Scientist: The target is bacterial peptide methionine sulfoxide reductase MsrA: MKKILLTLILTFTLFGDSKPMQENNTKKAYFAGGCFWGVEYHFEKLPGVIEANSGYMGGNTPNPTYQTISTGTTGHVEAVEVIYNPKKISFEELAKLFFEIHDPTQANGQGPDIGSQYLSYIFYNNENEKNISQNLIDILESKNYKVATKLSPITTFYIAEEYHQNYYKVKRQKPYCHVYKKRF

The starting minibinder is: MKIVEEVKNKTANELLKELKKYLEKGYDEITFILEKPEVYGPVLQHKAEALFIGKIDAEVKGDKVIFRVKR

In silico complex, binder last:
Amino acid sequence: MKKILLTLILTFTLFGDSKPMQENNTKKAYFAGGCFWGVEYHFEKLPGVIEANSGYMGGNTPNPTYQTISTGTTGHVEAVEVIYNPKKISFEELAKLFFEIHDPTQANGQGPDIGSQYLSYIFYNNENEKNISQNLIDILESKNYKVATKLSPITTFYIAEEYHQNYYKVKRQKPYCHVYKKRF
Amino acid sequence: MKIVEEVKNKTANELLKELKKYLEKGYDEITFILEKPEVYGPVLQHKAEALFIGKIDAEVKGDKVIFRVKR
Repeated sequence: MKKILLTLILTFTLFGDSKPMQENNTKKAYFAGGCFWGVEYHFEKLPGVIEANSGYMGGNTPNPTYQTISTGTTGHVEAVEVIYNPKKISFEELAKLFFEIHDPTQANGQGPDIGSQYLSYIFYNNENEKNISQNLIDILESKNYKVATKLSPITTFYIAEEYHQNYYKVKRQKPYCHVYKKRF
Repeated sequence: MKIVEEVKNKTANELLKELKKYLEKGYDEITFILEKPEVYGPVLQHKAEALFIGKIDAEVKGDKVIFRVKR
């Protein structure tokens, strides 16, 4: 695979490969903090975030839907996939925001949303993300938060139905329980 | 067929399960009278609309959330 710098095009006759090259400069992070509409709302507008997707993960049933996970029996949680540029925003900055946009001490859901699909998780891709997440949890616990957030290895992320994507942006509304609170 | 339920000590998720059961029994209008309508009215409205896309209309009126089957 050959990387082509646009500044060099004038000095040689490279074939015009019309496909734009997708740079592998993005990373993905996965957070669950209650209703994914509210979590997505905060991440999708954040500088350095390219895209935030609402979906389901952490359970054992295949092909989850909004209807099936709403039973509370699938083990899946509502989660957000954050696609970001690590040169503009770090995983640590994303995880700090995650802890500041939901109540990480609530163990049965998030605000008025009670059920296993609304539990608090960070799904880590690697040991570095796990260690950053644990360190942030340790800081919060030193401040007397009893953190209920669980750390889990990455599992399959199932993107949710189109209706759910960018919910508050499309509806021009604000989240009912994902209000920012400085905790660090 | 219509039903009115005065809600006490139930979560939004529990009420959405009850709504599903009422719809399955053939009710075409379901009203929940809420203790905390400012918080739970919009929650129930938005989540019910997401669960039953194209099948119901939801309306928050004062301390009530009203679900009506679409014709």

Colleague: All structures and binding outcomes here come from computation, not measurement.

Scientist: The first candidate is A50F+L51M, in the binder's second helix. Ala50 rests against the target's Trp37, Tyr66 and Tyr163, and Leu51 against its Tyr66 and Gln67. What happens?

Colleague: The pair is predicted to be very damaging, leaving no reliable binding arrangement. Phenylalanine may be too large for the space among those three rings, though methionine could also contribute.

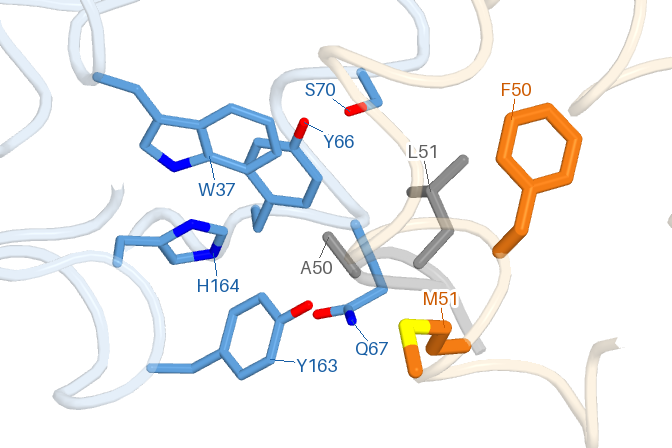
A50F+L51M laid onto the earlier pose near target Trp37, Tyr66 and Gln67, with old side chains gray, new ones orange and target residues blue. The close-ups each come from a single predicted structure, whose polar contacts are dashed; the text follows the consensus of the predictions, so the two can differ.

Scientist: What about V43L+H46S+A50Y? Along that helix, Val43 touches target Pro112 and Tyr176, while His46 and Ala50 share target Trp37.

Colleague: That is computed to be strongly unfavorable, with no dependable placement. Tyrosine may crowd the site, and serine probably cannot cover Trp37 as histidine does.

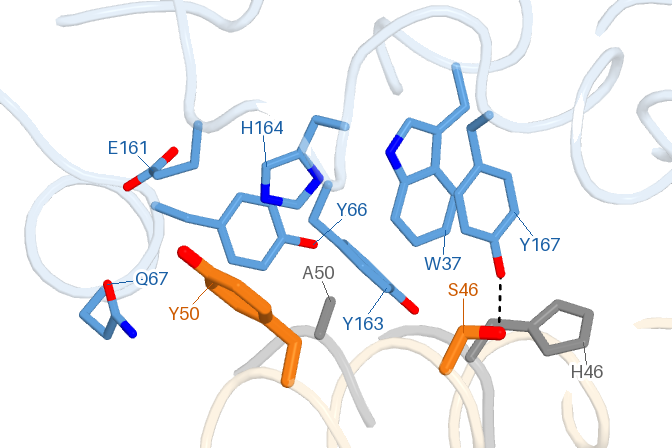
A50Y and H46S near target Trp37, Tyr66 and Tyr163.

Scientist: And A50G+L51M, at the two positions touching target Tyr66?

Colleague: It is predicted to be severely damaging, and the docking becomes uncertain. Glycine removes the methyl contact and tends to loosen helices, but L51M appears here again, so the cause is ambiguous.

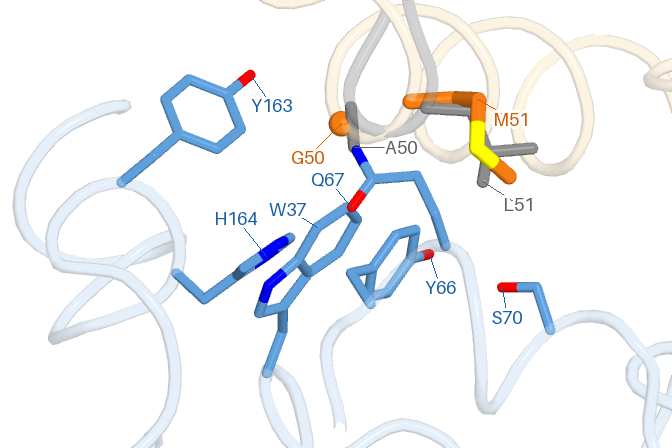
A50G+L51M near target Trp37, Tyr66 and Gln67.

Scientist: E49R+A50M reverses the charge at Glu49, which only grazes target Tyr163, and lengthens its neighbor among the target's rings.

Colleague: The result is computed to be highly unfavorable, without a credible complex. Even flexible methionine may need too much room, although the charge reversal could matter too.

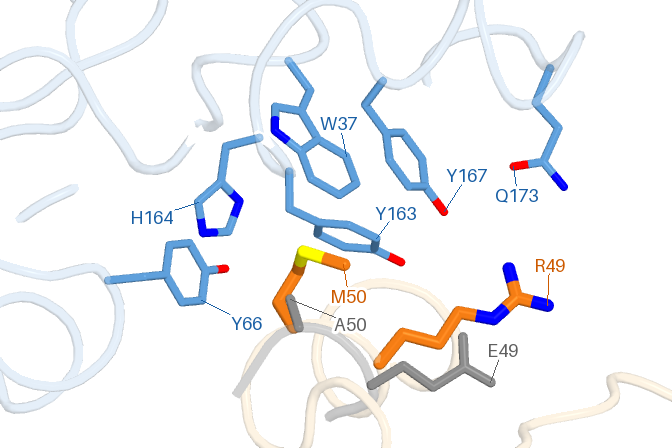
E49R+A50M near target Trp37, Tyr163 and His164.

Scientist: How does A50Q+I53M fare? Ile53, in the loop after the helix, shares target Tyr163 with Ala50.

Colleague: This one is predicted to be damaging, though less severely. Its placement is unresolved; burying a polar amide among aromatic rings is one plausible cost.

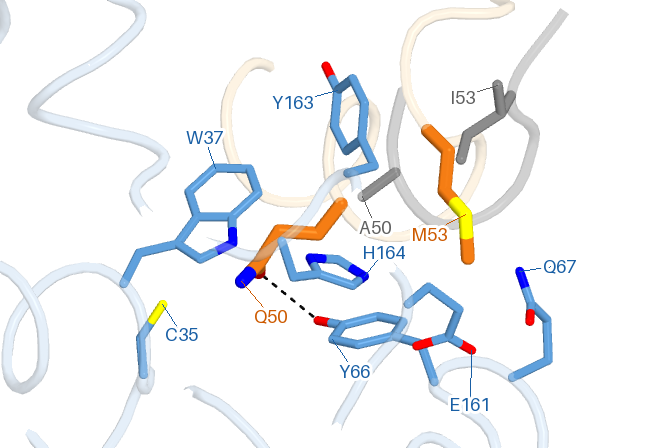
A50Q+I53M near target Trp37, Tyr66 and Tyr163.

Scientist: Take A12H+L51A+I53E. Ala12, in the first helix, brushes target Pro112. Leu51 lies against target Tyr66 and Gln67, and Ile53 against target Tyr163.

Colleague: Together they are computed to be unfavorable, with no trustworthy pose. Shortening leucine and replacing isoleucine with a charged residue probably sacrifices hydrophobic contact.

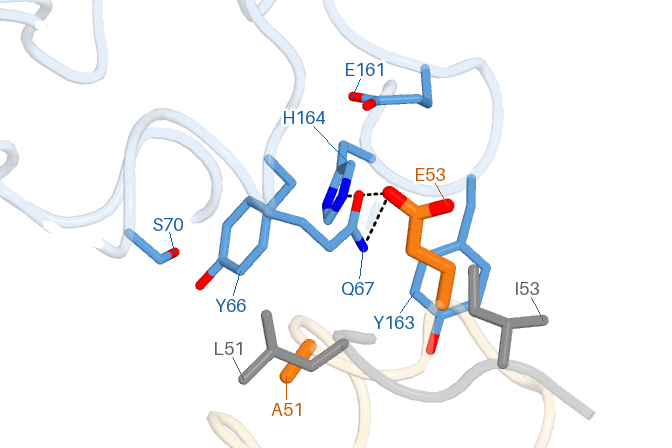
L51A and I53E near target Tyr66, Gln67 and Tyr163.

Scientist: E49G+I53V trims two residues beside target Tyr163, one hardly touching it and one resting on it. Does that matter?

Colleague: It is predicted to be tolerated, about level with the starting design, which remains the incumbent. Val53 still meets Tyr163, so a smaller branched side chain seems sufficient. Binder His46 also gains contacts with target Tyr167 and Tyr176, without a net benefit.

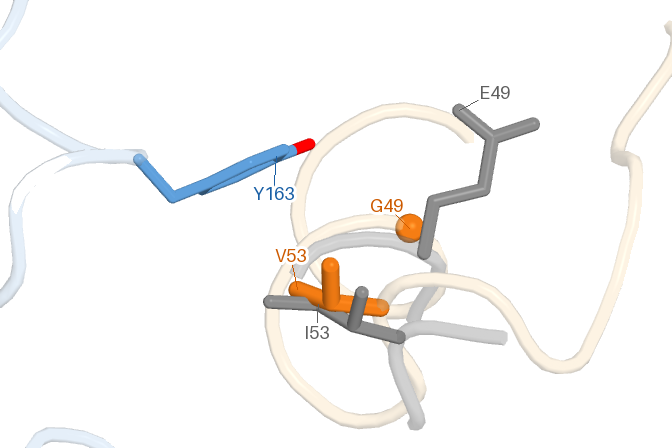
E49G+I53V beside target Tyr163.

Scientist: Consider K47N+L51Q. In the second helix, Lys47 lies against target Trp37, forms a salt bridge with Asp113, and hydrogen-bonds to Tyr118 and Tyr176. Leu51 covers target Tyr66 and Gln67.

Colleague: Those mutations are predicted to be very damaging, and no convincing pose emerges. Asparagine may be too short to reach lysine's partners, while glutamine makes a hydrophobic contact polar.

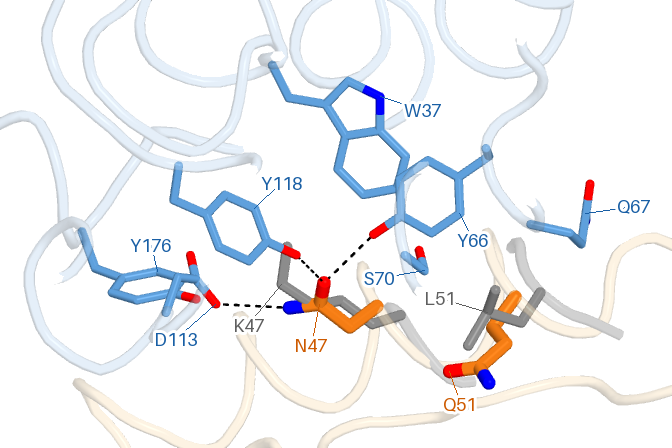
K47N+L51Q near target Tyr66, Asp113, Tyr118 and Tyr176.

Scientist: What of A50P+I53A, where both original residues touch target Tyr163?

Colleague: The candidate is computed to be strongly unfavorable, with its position uncertain. Proline lacks the backbone hydrogen that holds a helix together here, and alanine offers Tyr163 less surface.

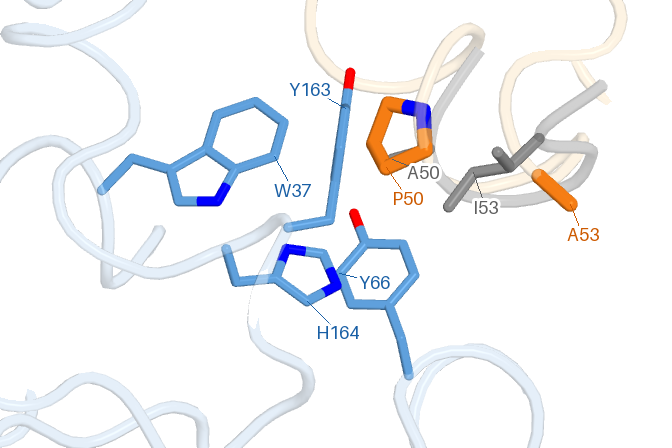
A50P+I53A near target Trp37, Tyr66 and Tyr163.

Scientist: Next is H46Q+K47H. Both original residues touch target Trp37, and Lys47 has its bonds to target Asp113, Tyr118 and Tyr176.

Colleague: This pair is predicted to be advantageous and becomes the incumbent. Gln46 lies against target Trp37, Tyr167 and Tyr176 and hydrogen-bonds to Tyr168. His47 hydrogen-bonds to target Tyr66, Asp113 and Tyr176. The salt bridge is gone, so well-placed hydrogen bonds may matter more than charge, though neither mutation can be credited alone.

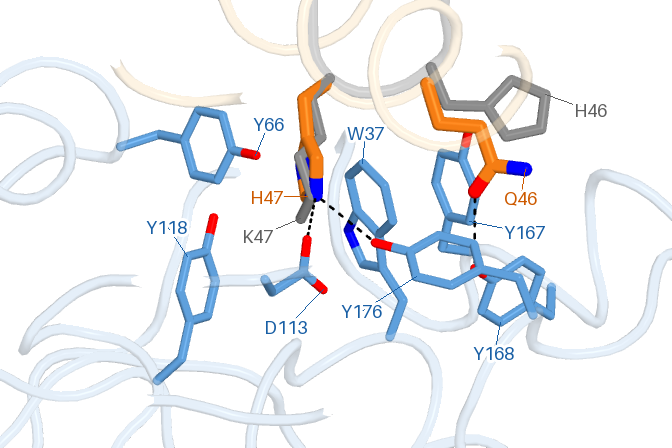
H46Q+K47H among target Trp37, Tyr66, Asp113, Tyr168 and Tyr176.

Scientist: On that background, what does P42R+V43A do? Pro42, in the second helix, has no stable target contact; Val43 touches target Pro112 and Tyr176.

Colleague: It is computed to be favorable, and both mutations carry forward. Arg42 hydrogen-bonds to the target's Lys174 backbone and lies along Tyr176, while Ala43 keeps valine's partners. Binder Gln46 adds a hydrogen bond to target Gln173, and His47 settles against target Cys35 and Asp113. Arginine's reach, a more regular helix and a closer fit could all contribute.

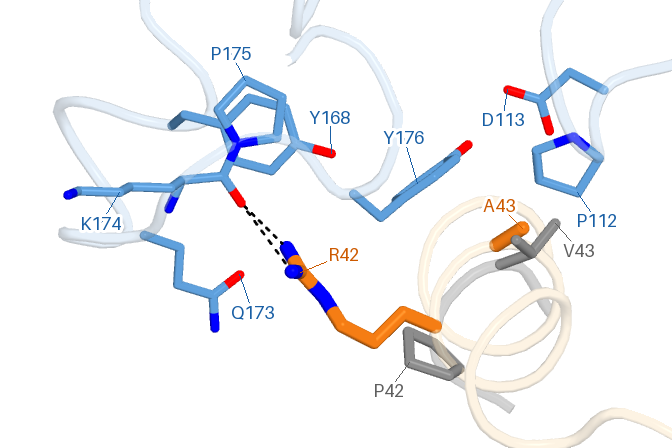
P42R+V43A near target Pro112, Lys174 and Tyr176.

Scientist: Now R42K+H47F+L51H. Arg42 holds the target's Lys174 backbone, His47 bonds to its Tyr66, Asp113 and Tyr176, and Leu51 touches its Tyr66 and Gln67.

Colleague: The combination is predicted to be severely damaging, with no reliable docking. Phenylalanine keeps a ring but cannot make histidine's hydrogen bonds, a likely cost alongside the other two mutations.

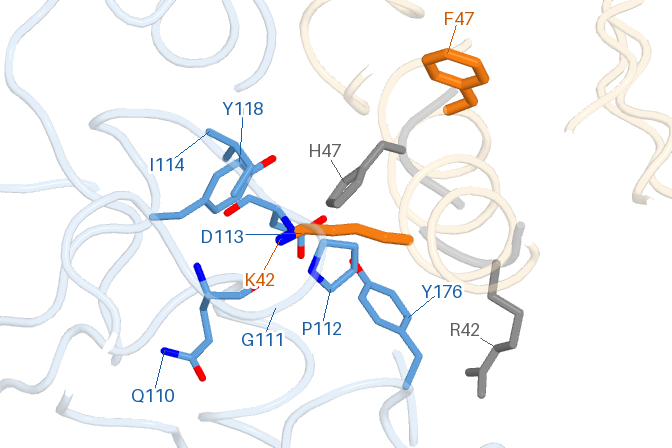
R42K and H47F laid onto the earlier pose near target Asp113, Tyr118 and Tyr176.

Scientist: What about K17R+L51V? Lys17, in the first helix, now just skims target Thr71, while Leu51 still lies against target Tyr66 and Gln67.

Colleague: That is computed to be unfavorable. Arg17 hydrogen-bonds to the Thr71 backbone. Val51 touches Tyr66 and bonds to Gln67 through its own backbone, but loses the packing against Gln67. Valine's shorter reach and poorer fit to helices may outweigh the added bonds.

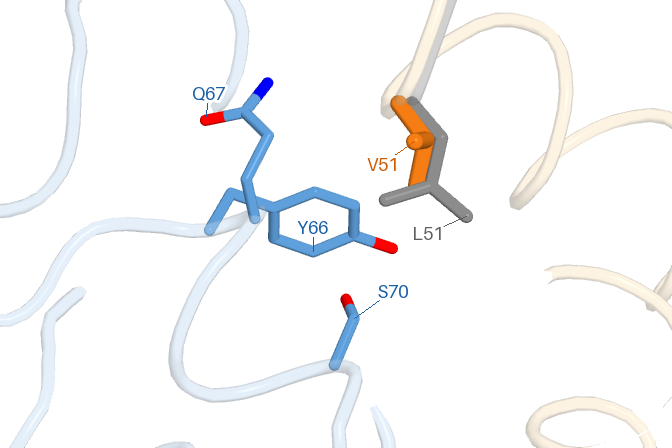
L51V near target Tyr66, Gln67 and Ser70.

Scientist: And A12M+A43G+A50I? Ala12 grazes target Pro112, Ala43 touches target Pro112 and Tyr176, and Ala50 sits among target Trp37, Tyr66 and Tyr163.

Colleague: It is predicted to be highly damaging, and the binder finds no clear position. Isoleucine may crowd the rings, while glycine removes a contact and may weaken the helix.

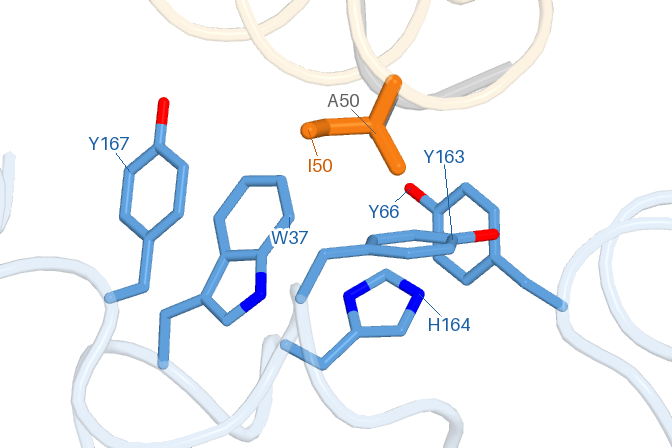
A50I near target Trp37, Tyr66 and Tyr163.

Scientist: Then there is A12P+K21E+F67V. Ala12 only brushes target Pro112. Binder Lys21, in the first helix, and Phe67, in the fourth strand, have no lasting target contacts.

Colleague: This candidate is predicted to be advantageous and takes over as incumbent. Pro12 now rests against Pro112, and proline can suit the start of a helix. Glu21 and Val67 still make no steady contact, so the interface doesn't explain any share they have in the gain.

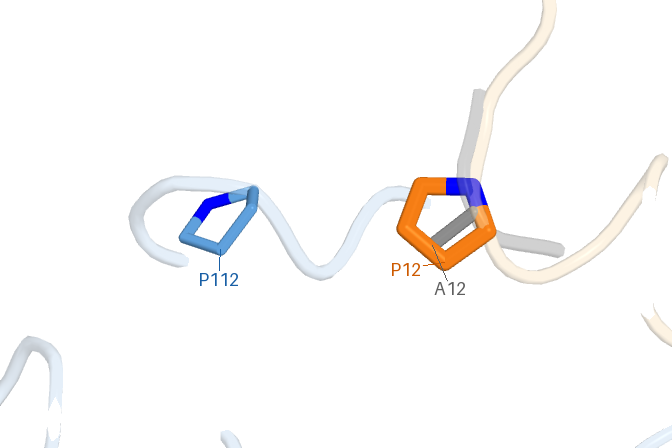
A12P beside target Pro112.

Scientist: How does H47F+E49K do? His47 now touches target Cys35, Trp37 and Tyr118 as well as making its three hydrogen bonds; Glu49 scarcely reaches target Tyr163.

Colleague: The pair is computed to be strongly unfavorable, with no credible pose. Both candidates containing H47F fare badly, suggesting a need for polar atoms there, although the charge reversal is again a possible cause.

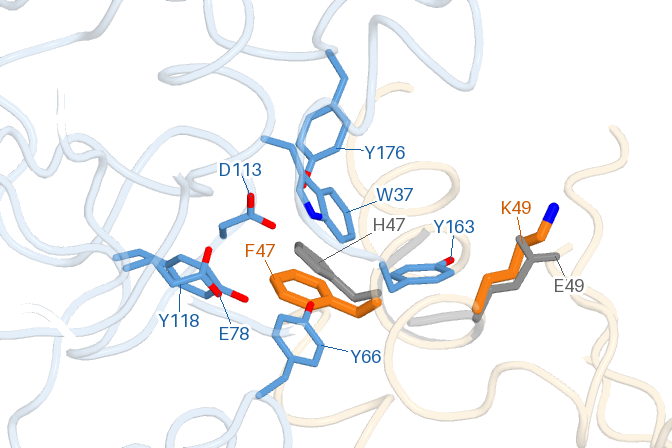
H47F+E49K laid onto the earlier pose near target Tyr66, Asp113, Tyr163 and Tyr176.

Scientist: And Y40L+Q46V, in the second helix? Tyr40 rests on target Pro112. Gln46 touches target Trp37, Tyr167 and Tyr176 and hydrogen-bonds to Tyr168 and Gln173.

Colleague: They are predicted to be very damaging, leaving the complex ill-defined. Valine cannot make glutamine's side-chain hydrogen bonds, and leucine lacks the flat ring that suits proline.

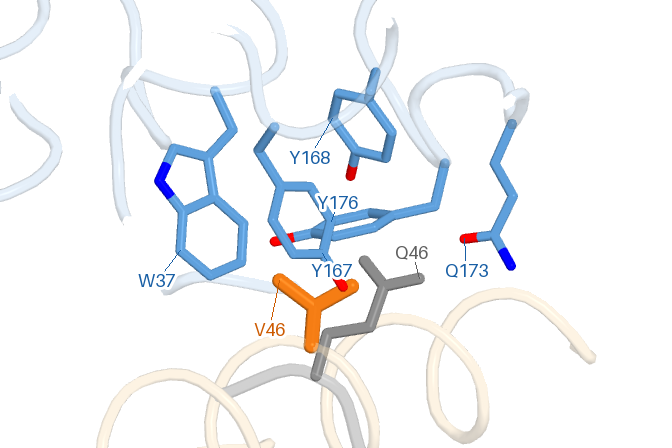
Q46V near target Trp37, Tyr168, Gln173 and Tyr176.

Scientist: Which design is best overall?

Colleague: The incumbent carrying A12P+K21E+P42R+V43A+H46Q+K47H+F67V. It is predicted to be far better than the start, with a confidently modelled interface. Its sequence is: MKIVEEVKNKTPNELLKELKEYLEKGYDEITFILEKPEVYGRALQQHAEALFIGKIDAEVKGDKVIVRVKR

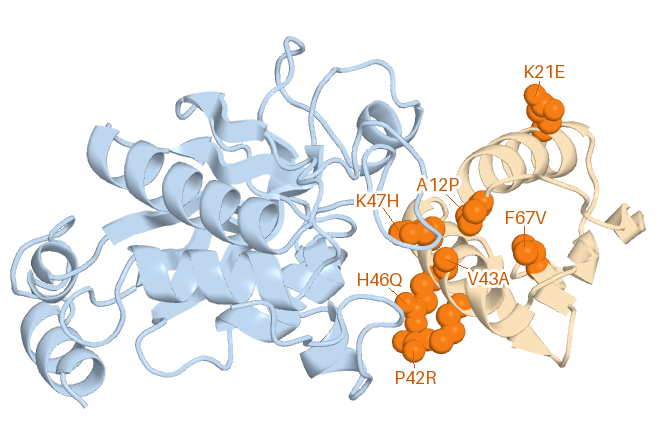
The final complex, with the target pale blue, the binder pale orange and side chains differing from the start as orange spheres.

Scientist: So what does this target want from a binder?

Colleague: The predictions favor a helix that combines hydrogen bonding with close packing. At its center, Gln46 bonds to target Tyr168 and Gln173, and His47 to target Tyr66, Asp113 and Tyr176. Long Arg42 reaches the target's Lys174 backbone. Small Ala43 fits against target Pro112 and Tyr176, and Ala50 among target Trp37, Tyr66 and Tyr163.

Around these, they favor leucine at binder position 51 and a branched hydrophobic residue at 53. Binder Pro12 and Tyr40 meet target Pro112, while binder Thr11 touches target Ile114 and Asn13 bonds to its backbone.

They argue against nonpolar replacements at 46 or 47, shorter or polar residues at 51, and replacing Ala50, whether with something bulkier, glycine or proline. Every candidate combines mutations, so these preferences are inferred from patterns rather than isolated effects.